The target, a thioredoxin from Thermoproteota: MFKKRVYINMSKPKKLILVSAEHHPYHKKWLQLSQEVAQTLGLDFELKLEDYVFAIEHGVTDELGMAGLPQLFVEMEDGRIAVVLSEVPLDSNYQPDFEKSKAEVIEKIKNIE

The starting design, a 72-residue minibinder: SVKREFVRILYKLQLYGIGKAKAYRGKFKKFRKVLSKKEMKEIIEKIVENFKKDGIKAKISKEELEKIVFED

Structure prediction before any mutation:
């Protein structure tokens, strides 16, 4: 009766949140990836433009406490917010690999408990 | 990896310009100890080419990027 992690945690992903900036050269690719992930997983989607406070509070920060944009987050039904993409992996030509990122983000969201 | 970190900083400089270059001087010093000059120049060439392929206007020229990377 006491197994609380199983009993009460119905923690399903609820919403995907992209914090980005329209002037970022990869903004459109991040937006496309984020919308595709949300559609694939049946999640709500929200775009936050230049919300650095949100990104600092919930995201990956550097040694100076600053958050780079874009970053992608998932909000769970229990209210938790987790970063699911902050750096797009690079392929063998040092190009950002958005297809690999999409697959990794989907897998990461599925593994959040 | 050291190469991956080097590449990401080059992208940041090309995206945001030289205003952040001073913050990276220590890292470039470390990269020069681990990566050969030839290897770093080849990576710079690839990153410059990638920006052109993606249609992204870089904030600094290739020559400015090399100056920042190889200046102590």
């Amino acid at each position: 009766m006491f197994k609380k992690r199983v009993y009460i945690n119905m923690s399903k992903p609820k919403k995907l949140i992209l914090v980005s900036a329209e002037h970022h050269p990869y903004h459109k690719k991040w937006l496309q990836l984020s919308q595709e992930v949300a559609q694939t997983l049946g999640l709500d989607f929200e775009l936050k433009l230049e919300d650095y406070v949100f990104a600092i509070e919930h995201g990956v920060t550097d040694e100076l406490g600053m958050a780079g944009l874009p970053q992608l987050f998932v909000e769970m039904e229990d209210g938790r917010i987790a970063v699911v993409l902050s750096e797009v992996p690079l392929d063998s030509n040092y190009q950002p690999d958005f297809e690999k990122s999409k697959a990794e983000v989907i897998e990461k969201i599925k593994n959040i408990e | 990896s050291v190469k991956r970190e080097f590449v990401r900083i080059l992208y940041k400089l090309q995206l945001y310009g030289i205003g952040k270059a001073k913050a990276y001087r220590g890292k470039f010093k470390k990269f020069r100890k681990v990566l050969s000059k030839k290897e770093m120049k080849e990576i710079i060439e690839k990153i410059v080419e990638n920006f052109k392929k993606d249609g992204i206007k870089a904030k600094i020229s290739k020559e400015e990027l090399e100056k920042i990377v190889f200046e102590d």

The site consists mostly of target loops, including one around Pro25 and Tyr26 and a stretch from Glu87 to Pro96. The starting binder meets them mainly with its first and third helices. Every structure and change in binding described here comes from computation, not experiment. Each variant is compared with the running best, initially the starting design.

## Variant 1: Arg8

We begin with asparagine in place of Arg8, in the binder's first helix. The arginine rests against target Glu87 and Leu90, forms a salt bridge with Glu87 and hydrogen-bonds to the backbone of Val88. The predicted effect on binding is detrimental. The variant cannot be placed reliably on the target, but a short, neutral side chain plausibly gives up these interactions.

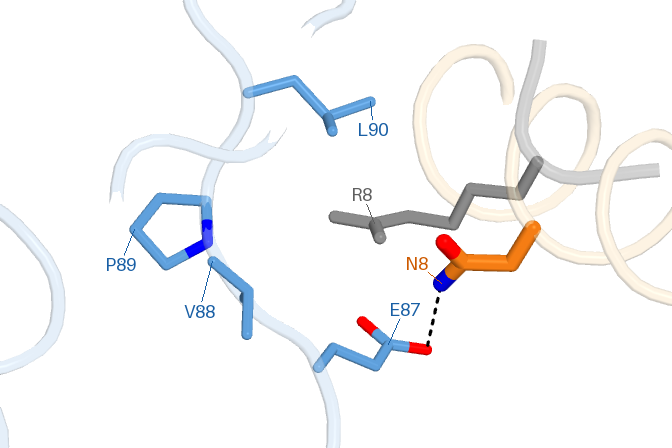
Asparagine (new, orange) in place of Arg8 (old, gray), with target Glu87, Val88, Pro89 and Leu90 in blue. These views use one predicted model apiece and draw its polar contacts as dashes; only those that persist from model to model count as bonds in the text.

## Variant 2: Asp54

Next is isoleucine in place of Asp54, a third-helix residue that hydrogen-bonds to target Tyr26. This replacement weakens predicted binding. Its contacts are uncertain, though a hydrocarbon side chain cannot keep that hydrogen bond, which may explain the loss.

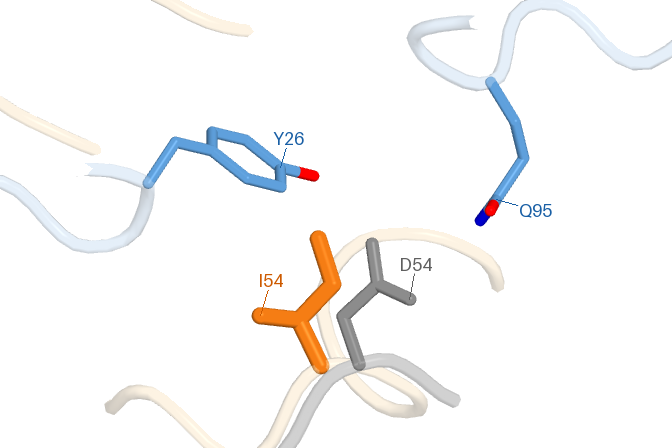
Isoleucine in place of Asp54, overlaid on the earlier pose, with target Tyr26 and Gln95.

## Variant 3: Glu45

Now take lysine in place of Glu45, which sits in the third helix and has no lasting contact with the target. The change makes the modelled binder hold on about as well as before, and it is not kept. The lysine's placement is unresolved, but a charge reversal probably matters little away from the interface.

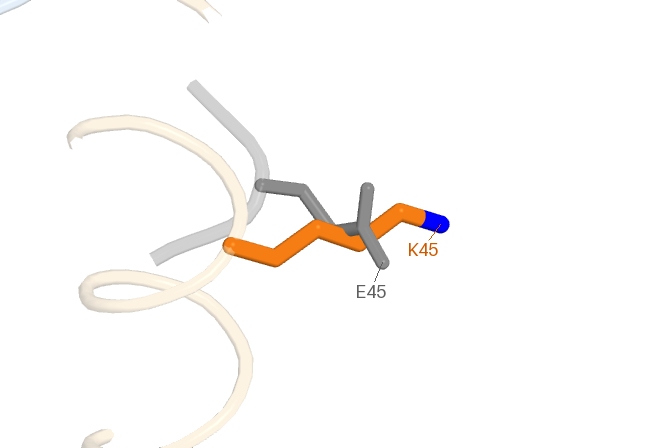
Lysine in place of Glu45, with no target residue near enough to draw.

## Variant 4: Arg8

Here we have glutamine in place of Arg8, the partner of target Glu87, Val88 and Leu90. The replacement is expected to weaken binding. No dependable structure emerges; glutamine is longer than asparagine, but apparently still a poor stand-in for arginine.

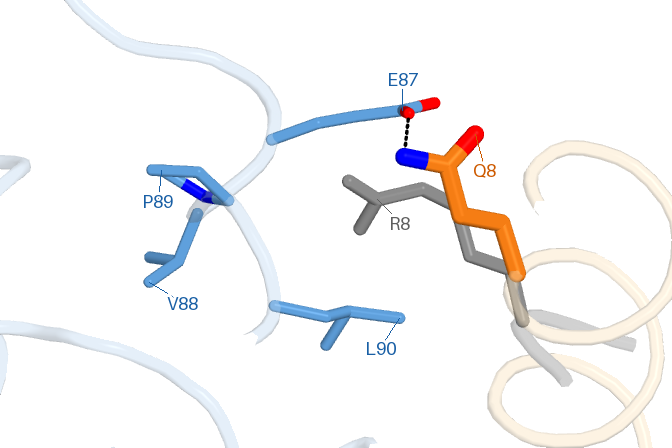
Glutamine in place of Arg8, with target Glu87 through Leu90.

## Variant 5: Arg8

Aspartate in place of Arg8 reverses the charge that pairs with target Glu87. All told, this variant is predicted to bind about as well as the running best, which stays unchanged. Its geometry is uncertain, and the contacts do not explain the result. Loss of positive charge therefore cannot be the whole account of asparagine and glutamine.

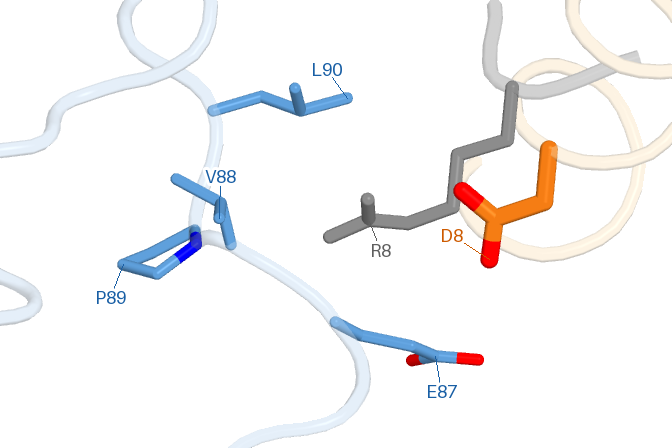
Aspartate in place of Arg8, with target Glu87 through Leu90.

## Variant 6: Arg4

Consider isoleucine in place of Arg4, a first-helix residue that only grazes target Glu87 and Leu90. The replacement improves computed binding. Ile4 settles against target Leu90 and Tyr94, and a compact hydrophobic side chain probably suits this patch better than a flexible, charged one. This variant becomes the running best.

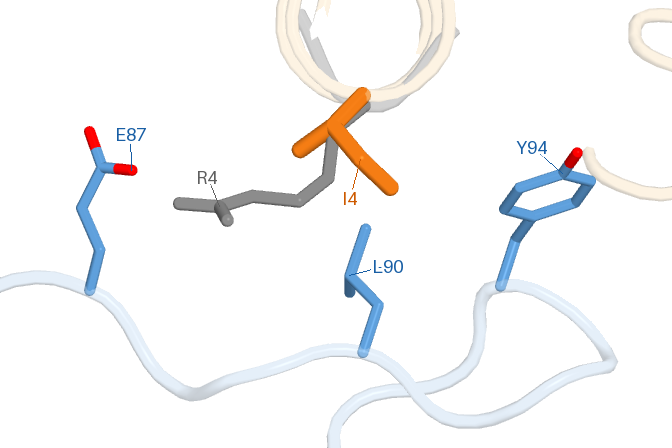
Isoleucine in place of Arg4, with target Glu87, Leu90 and Tyr94.

## Variant 7: Arg8

With Ile4 present, we return to asparagine in place of Arg8, which still engages target Glu87, Val88 and Leu90. The computed effect is strongly detrimental. No new contacts can be assigned, but the packing of Ile4 evidently does not make up for this replacement.

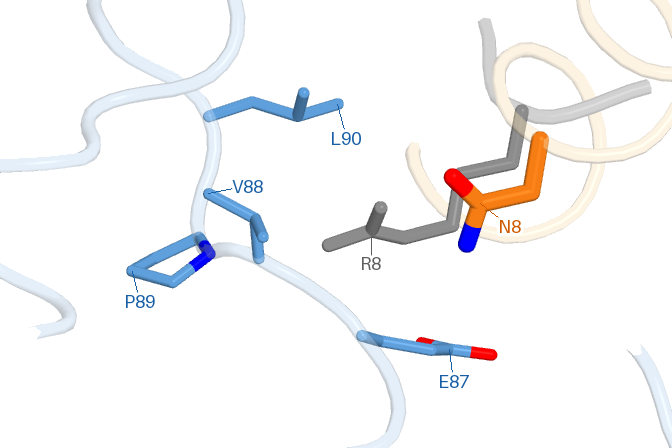
Asparagine in place of Arg8, with target Glu87 through Leu90.

## Variant 8: Ile56

This variant has threonine in place of Ile56, a binder loop residue lying against target Pro25 and Tyr26. The change weakens modelled binding. The bound arrangement is unclear; a smaller, more polar side chain presumably covers those rings less well.

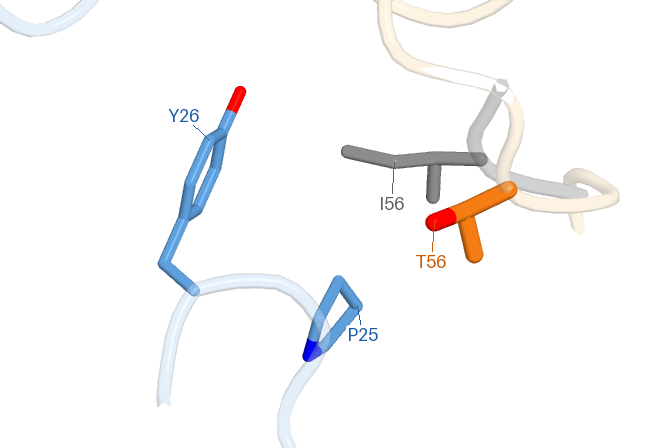
Threonine in place of Ile56, overlaid on the earlier pose, with target Pro25 and Tyr26.

## Variant 9: Asp54

Next comes glutamine in place of Asp54, the hydrogen-bond partner of target Tyr26. In the prediction, this makes the design bind worse. Gln54 keeps a hydrogen bond to Tyr26 and also leans against it, so the contacts alone do not explain the loss. Aspartate's charge or short reach may matter.

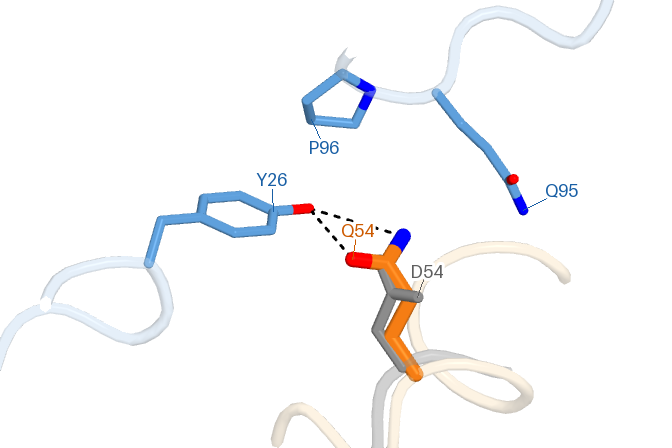
Glutamine in place of Asp54, with target Tyr26, Gln95 and Pro96.

## Variant 10: Leu15

Take phenylalanine in place of Leu15, which touches target Pro25 from the first helix. The replacement is expected to improve binding, and it is carried forward.

Phe15 meets both Pro25 and Tyr26. Elsewhere, binder Tyr11 gains packing against target Tyr26 and Pro96, and binder Asp54 against Tyr26, while binder Ile47 loses touch with target Tyr94. The aromatic ring seems to tighten the fit around Tyr26.

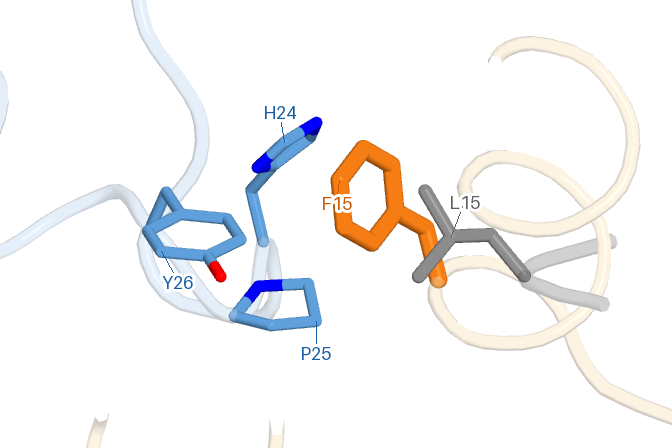
Phenylalanine in place of Leu15, with target His24, Pro25 and Tyr26.

## Variant 11: Phe15

Tyrosine in place of Phe15 adds a hydroxyl to the ring that meets target Pro25 and Tyr26. Overall, predicted binding is about the same, so phenylalanine stays. Tyr15 lies against target His24 and Pro25, suggesting that the ring does the work and the hydroxyl adds little.

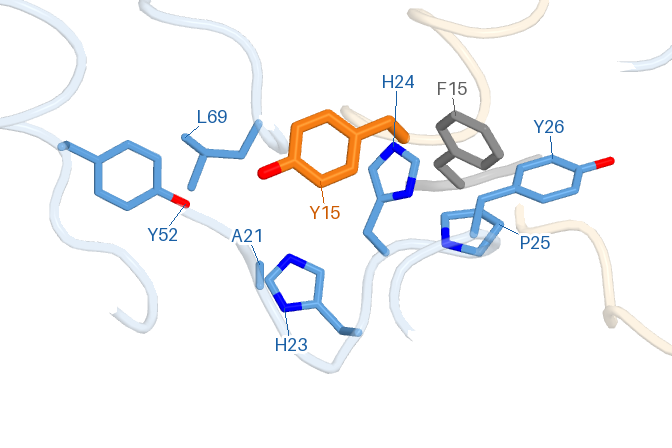
Tyrosine in place of Phe15, with target residues including His24, Pro25 and Tyr26.

## Variant 12: Lys46

Now consider phenylalanine in place of Lys46, a third-helix residue resting on target Tyr94. This greatly improves predicted binding and gives a new running best.

Phe46 contacts target Asn93 as well as Tyr94, probably offering a broader nonpolar face than lysine does. Meanwhile, binder Lys12 gains a salt bridge with target Glu63, and binder Phe15 leaves target Pro25 and Tyr26 for Ala21 and His23. Some of the benefit may come from this wider adjustment.

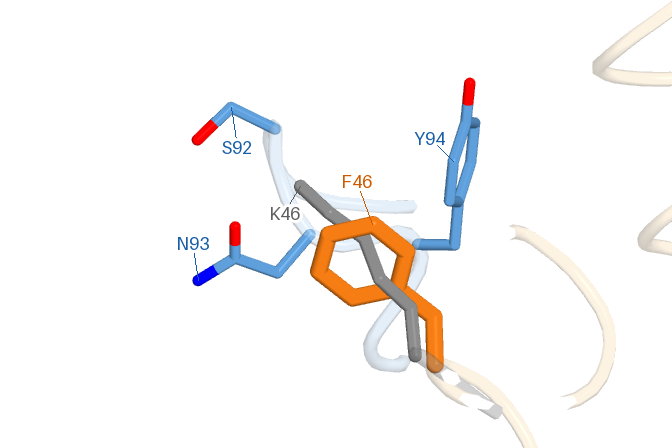
Phenylalanine in place of Lys46, with target Ser92, Asn93 and Tyr94.

## Variant 13: Lys12

Here is alanine in place of Lys12, the first-helix residue that touches target Glu63 and pairs with its charge. The predicted effect is highly unfavorable. Although the complex is poorly defined, alanine has neither the reach nor the charge for that salt bridge, a likely cause.

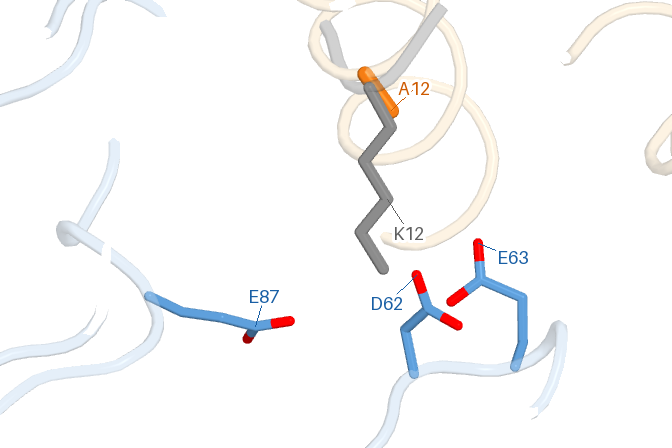
Alanine in place of Lys12, overlaid on the earlier pose, with target Asp62, Glu63 and Glu87.

## Variant 14: Lys12

Next is arginine in place of Lys12, again the partner of target Glu63. This leaves computed binding essentially as it is, and lysine stays. Arg12 forms salt bridges with target Glu63 and Glu87. A long, positive side chain appears sufficient, and an extra salt bridge need not bring a gain.

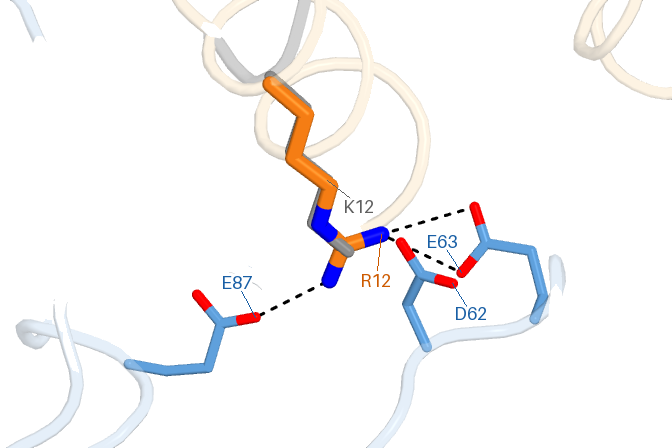
Arginine in place of Lys12, with target Asp62, Glu63 and Glu87.

## Variant 15: Asp54

We turn to glutamate in place of Asp54. In the running best, the aspartate hydrogen-bonds to target Tyr26 and Gln95, sits against Tyr26 and Lys29, and forms a salt bridge with that lysine. The replacement makes the modelled design bind far worse. Glutamate's contacts cannot be established, but since the charge is conserved, its extra length is the likely problem.

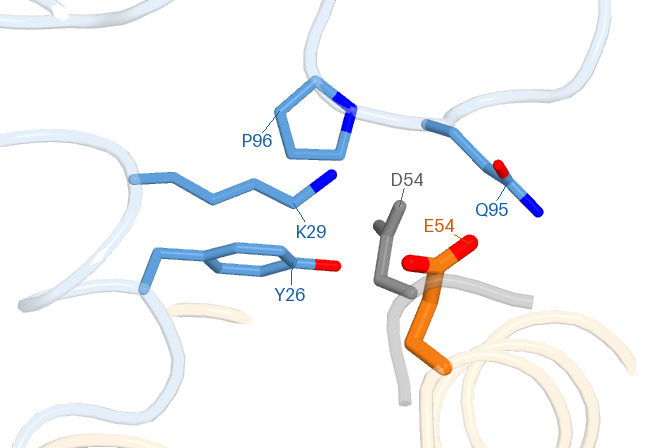
Glutamate in place of Asp54, with target Tyr26, Lys29, Gln95 and Pro96.

## Variant 16: Tyr11

This variant carries alanine in place of Tyr11. From the first helix, the tyrosine touches target Tyr26 and Pro96 and hydrogen-bonds to the backbone of Tyr94. The replacement is expected to weaken binding severely. Without a trustworthy structure, we can only infer that a methyl group fails to span the target loops as tyrosine does.

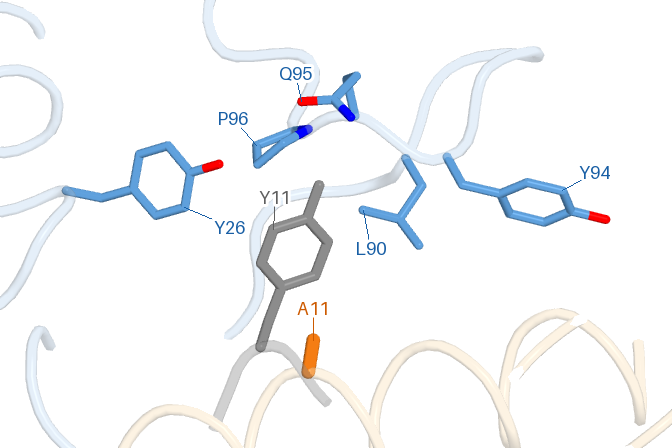
Alanine in place of Tyr11, with target residues including Tyr26, Tyr94 and Pro96.

## Variant 17: Tyr24

In the binder's second helix, take histidine in place of Tyr24, which hydrogen-bonds to target Glu63 and lies against Glu63 and Leu64. All told, the variant is predicted to bind much more weakly. How it sits is uncertain; the smaller ring may be unable to supply both the hydrogen bond and the packing.

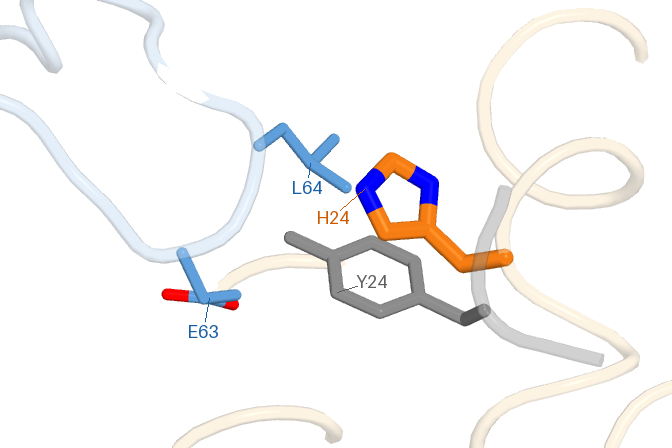
Histidine in place of binder Tyr24, overlaid on the earlier pose, with target Glu63 and Leu64.

## Variant 18: Phe15

Leucine in place of Phe15 restores the starting residue where the ring now contacts target Ala21, His23, His24 and Leu69. This sharply weakens computed binding. Leucine's placement is in doubt, but the result agrees with the earlier comparisons: this position appears to prefer an aromatic ring.

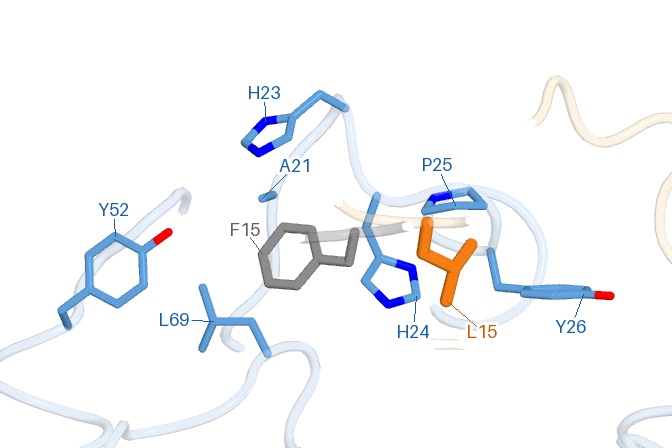
Leucine in place of Phe15, overlaid on the earlier pose, with target residues including Ala21, His23, His24 and Leu69.

## Variant 19: Asn50

Consider glutamate in place of Asn50, a third-helix residue that hydrogen-bonds to the backbone of target Asn93 and Tyr94 and touches Gln95. The predicted effect is strongly detrimental. The new contacts are unresolved, but glutamate is longer and lacks asparagine's hydrogen-bond donor, so it probably matches that backbone poorly.

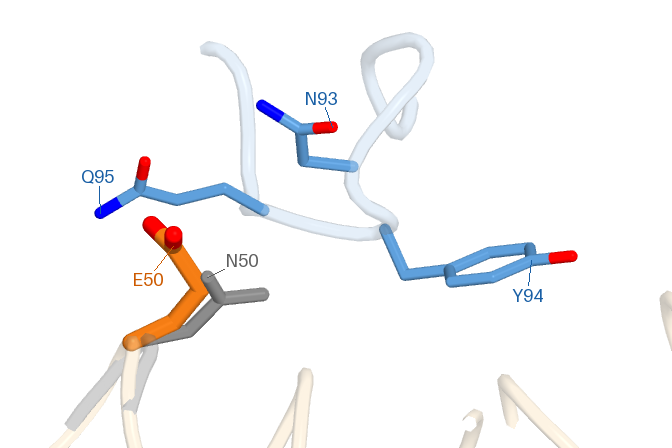
Glutamate in place of Asn50, overlaid on the earlier pose, with target Asn93, Tyr94 and Gln95.

## What this target wants

The best design of the series: SVKIEFVRILYKLQFYGIGKAKAYRGKFKKFRKVLSKKEMKEIIEFIVENFKKDGIKAKISKEELEKIVFED

It carries isoleucine in place of Arg4 and phenylalanine in place of both Leu15 and Lys46. It is predicted to bind far better than the start, and its interface is modelled with confidence.

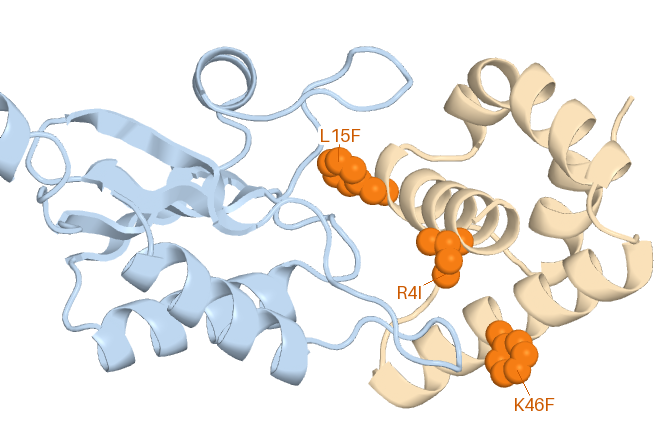
The final complex, with the target pale blue, the binder pale orange and side chains that differ from the start as orange spheres.

The predictions favor hydrophobic cover over target Leu90 and Tyr94, supplied by binder Ile4 and Phe46 alongside the unvaried Val7 and Ile43. Around target Ala21 through Tyr26, they favor an aromatic ring at binder position 15, tyrosine at 11 and isoleucine at 56. Facing target Glu63, they favor lysine or arginine at binder position 12 and tyrosine at 24.

Among the binder's other polar residues, the predictions favor keeping Asn50 against the target backbone, Asp54 beside target Tyr26 and Lys29, and Arg8 beside target Glu87, although aspartate at position 8 is tolerated in the starting design. They argue against neutral amides at 8, alanine at 11 or 12, leucine at 15, histidine at 24, glutamate at 50 and threonine at 56. At position 54, isoleucine, glutamine and even glutamate all lower predicted binding, so a short acidic side chain is the favored choice.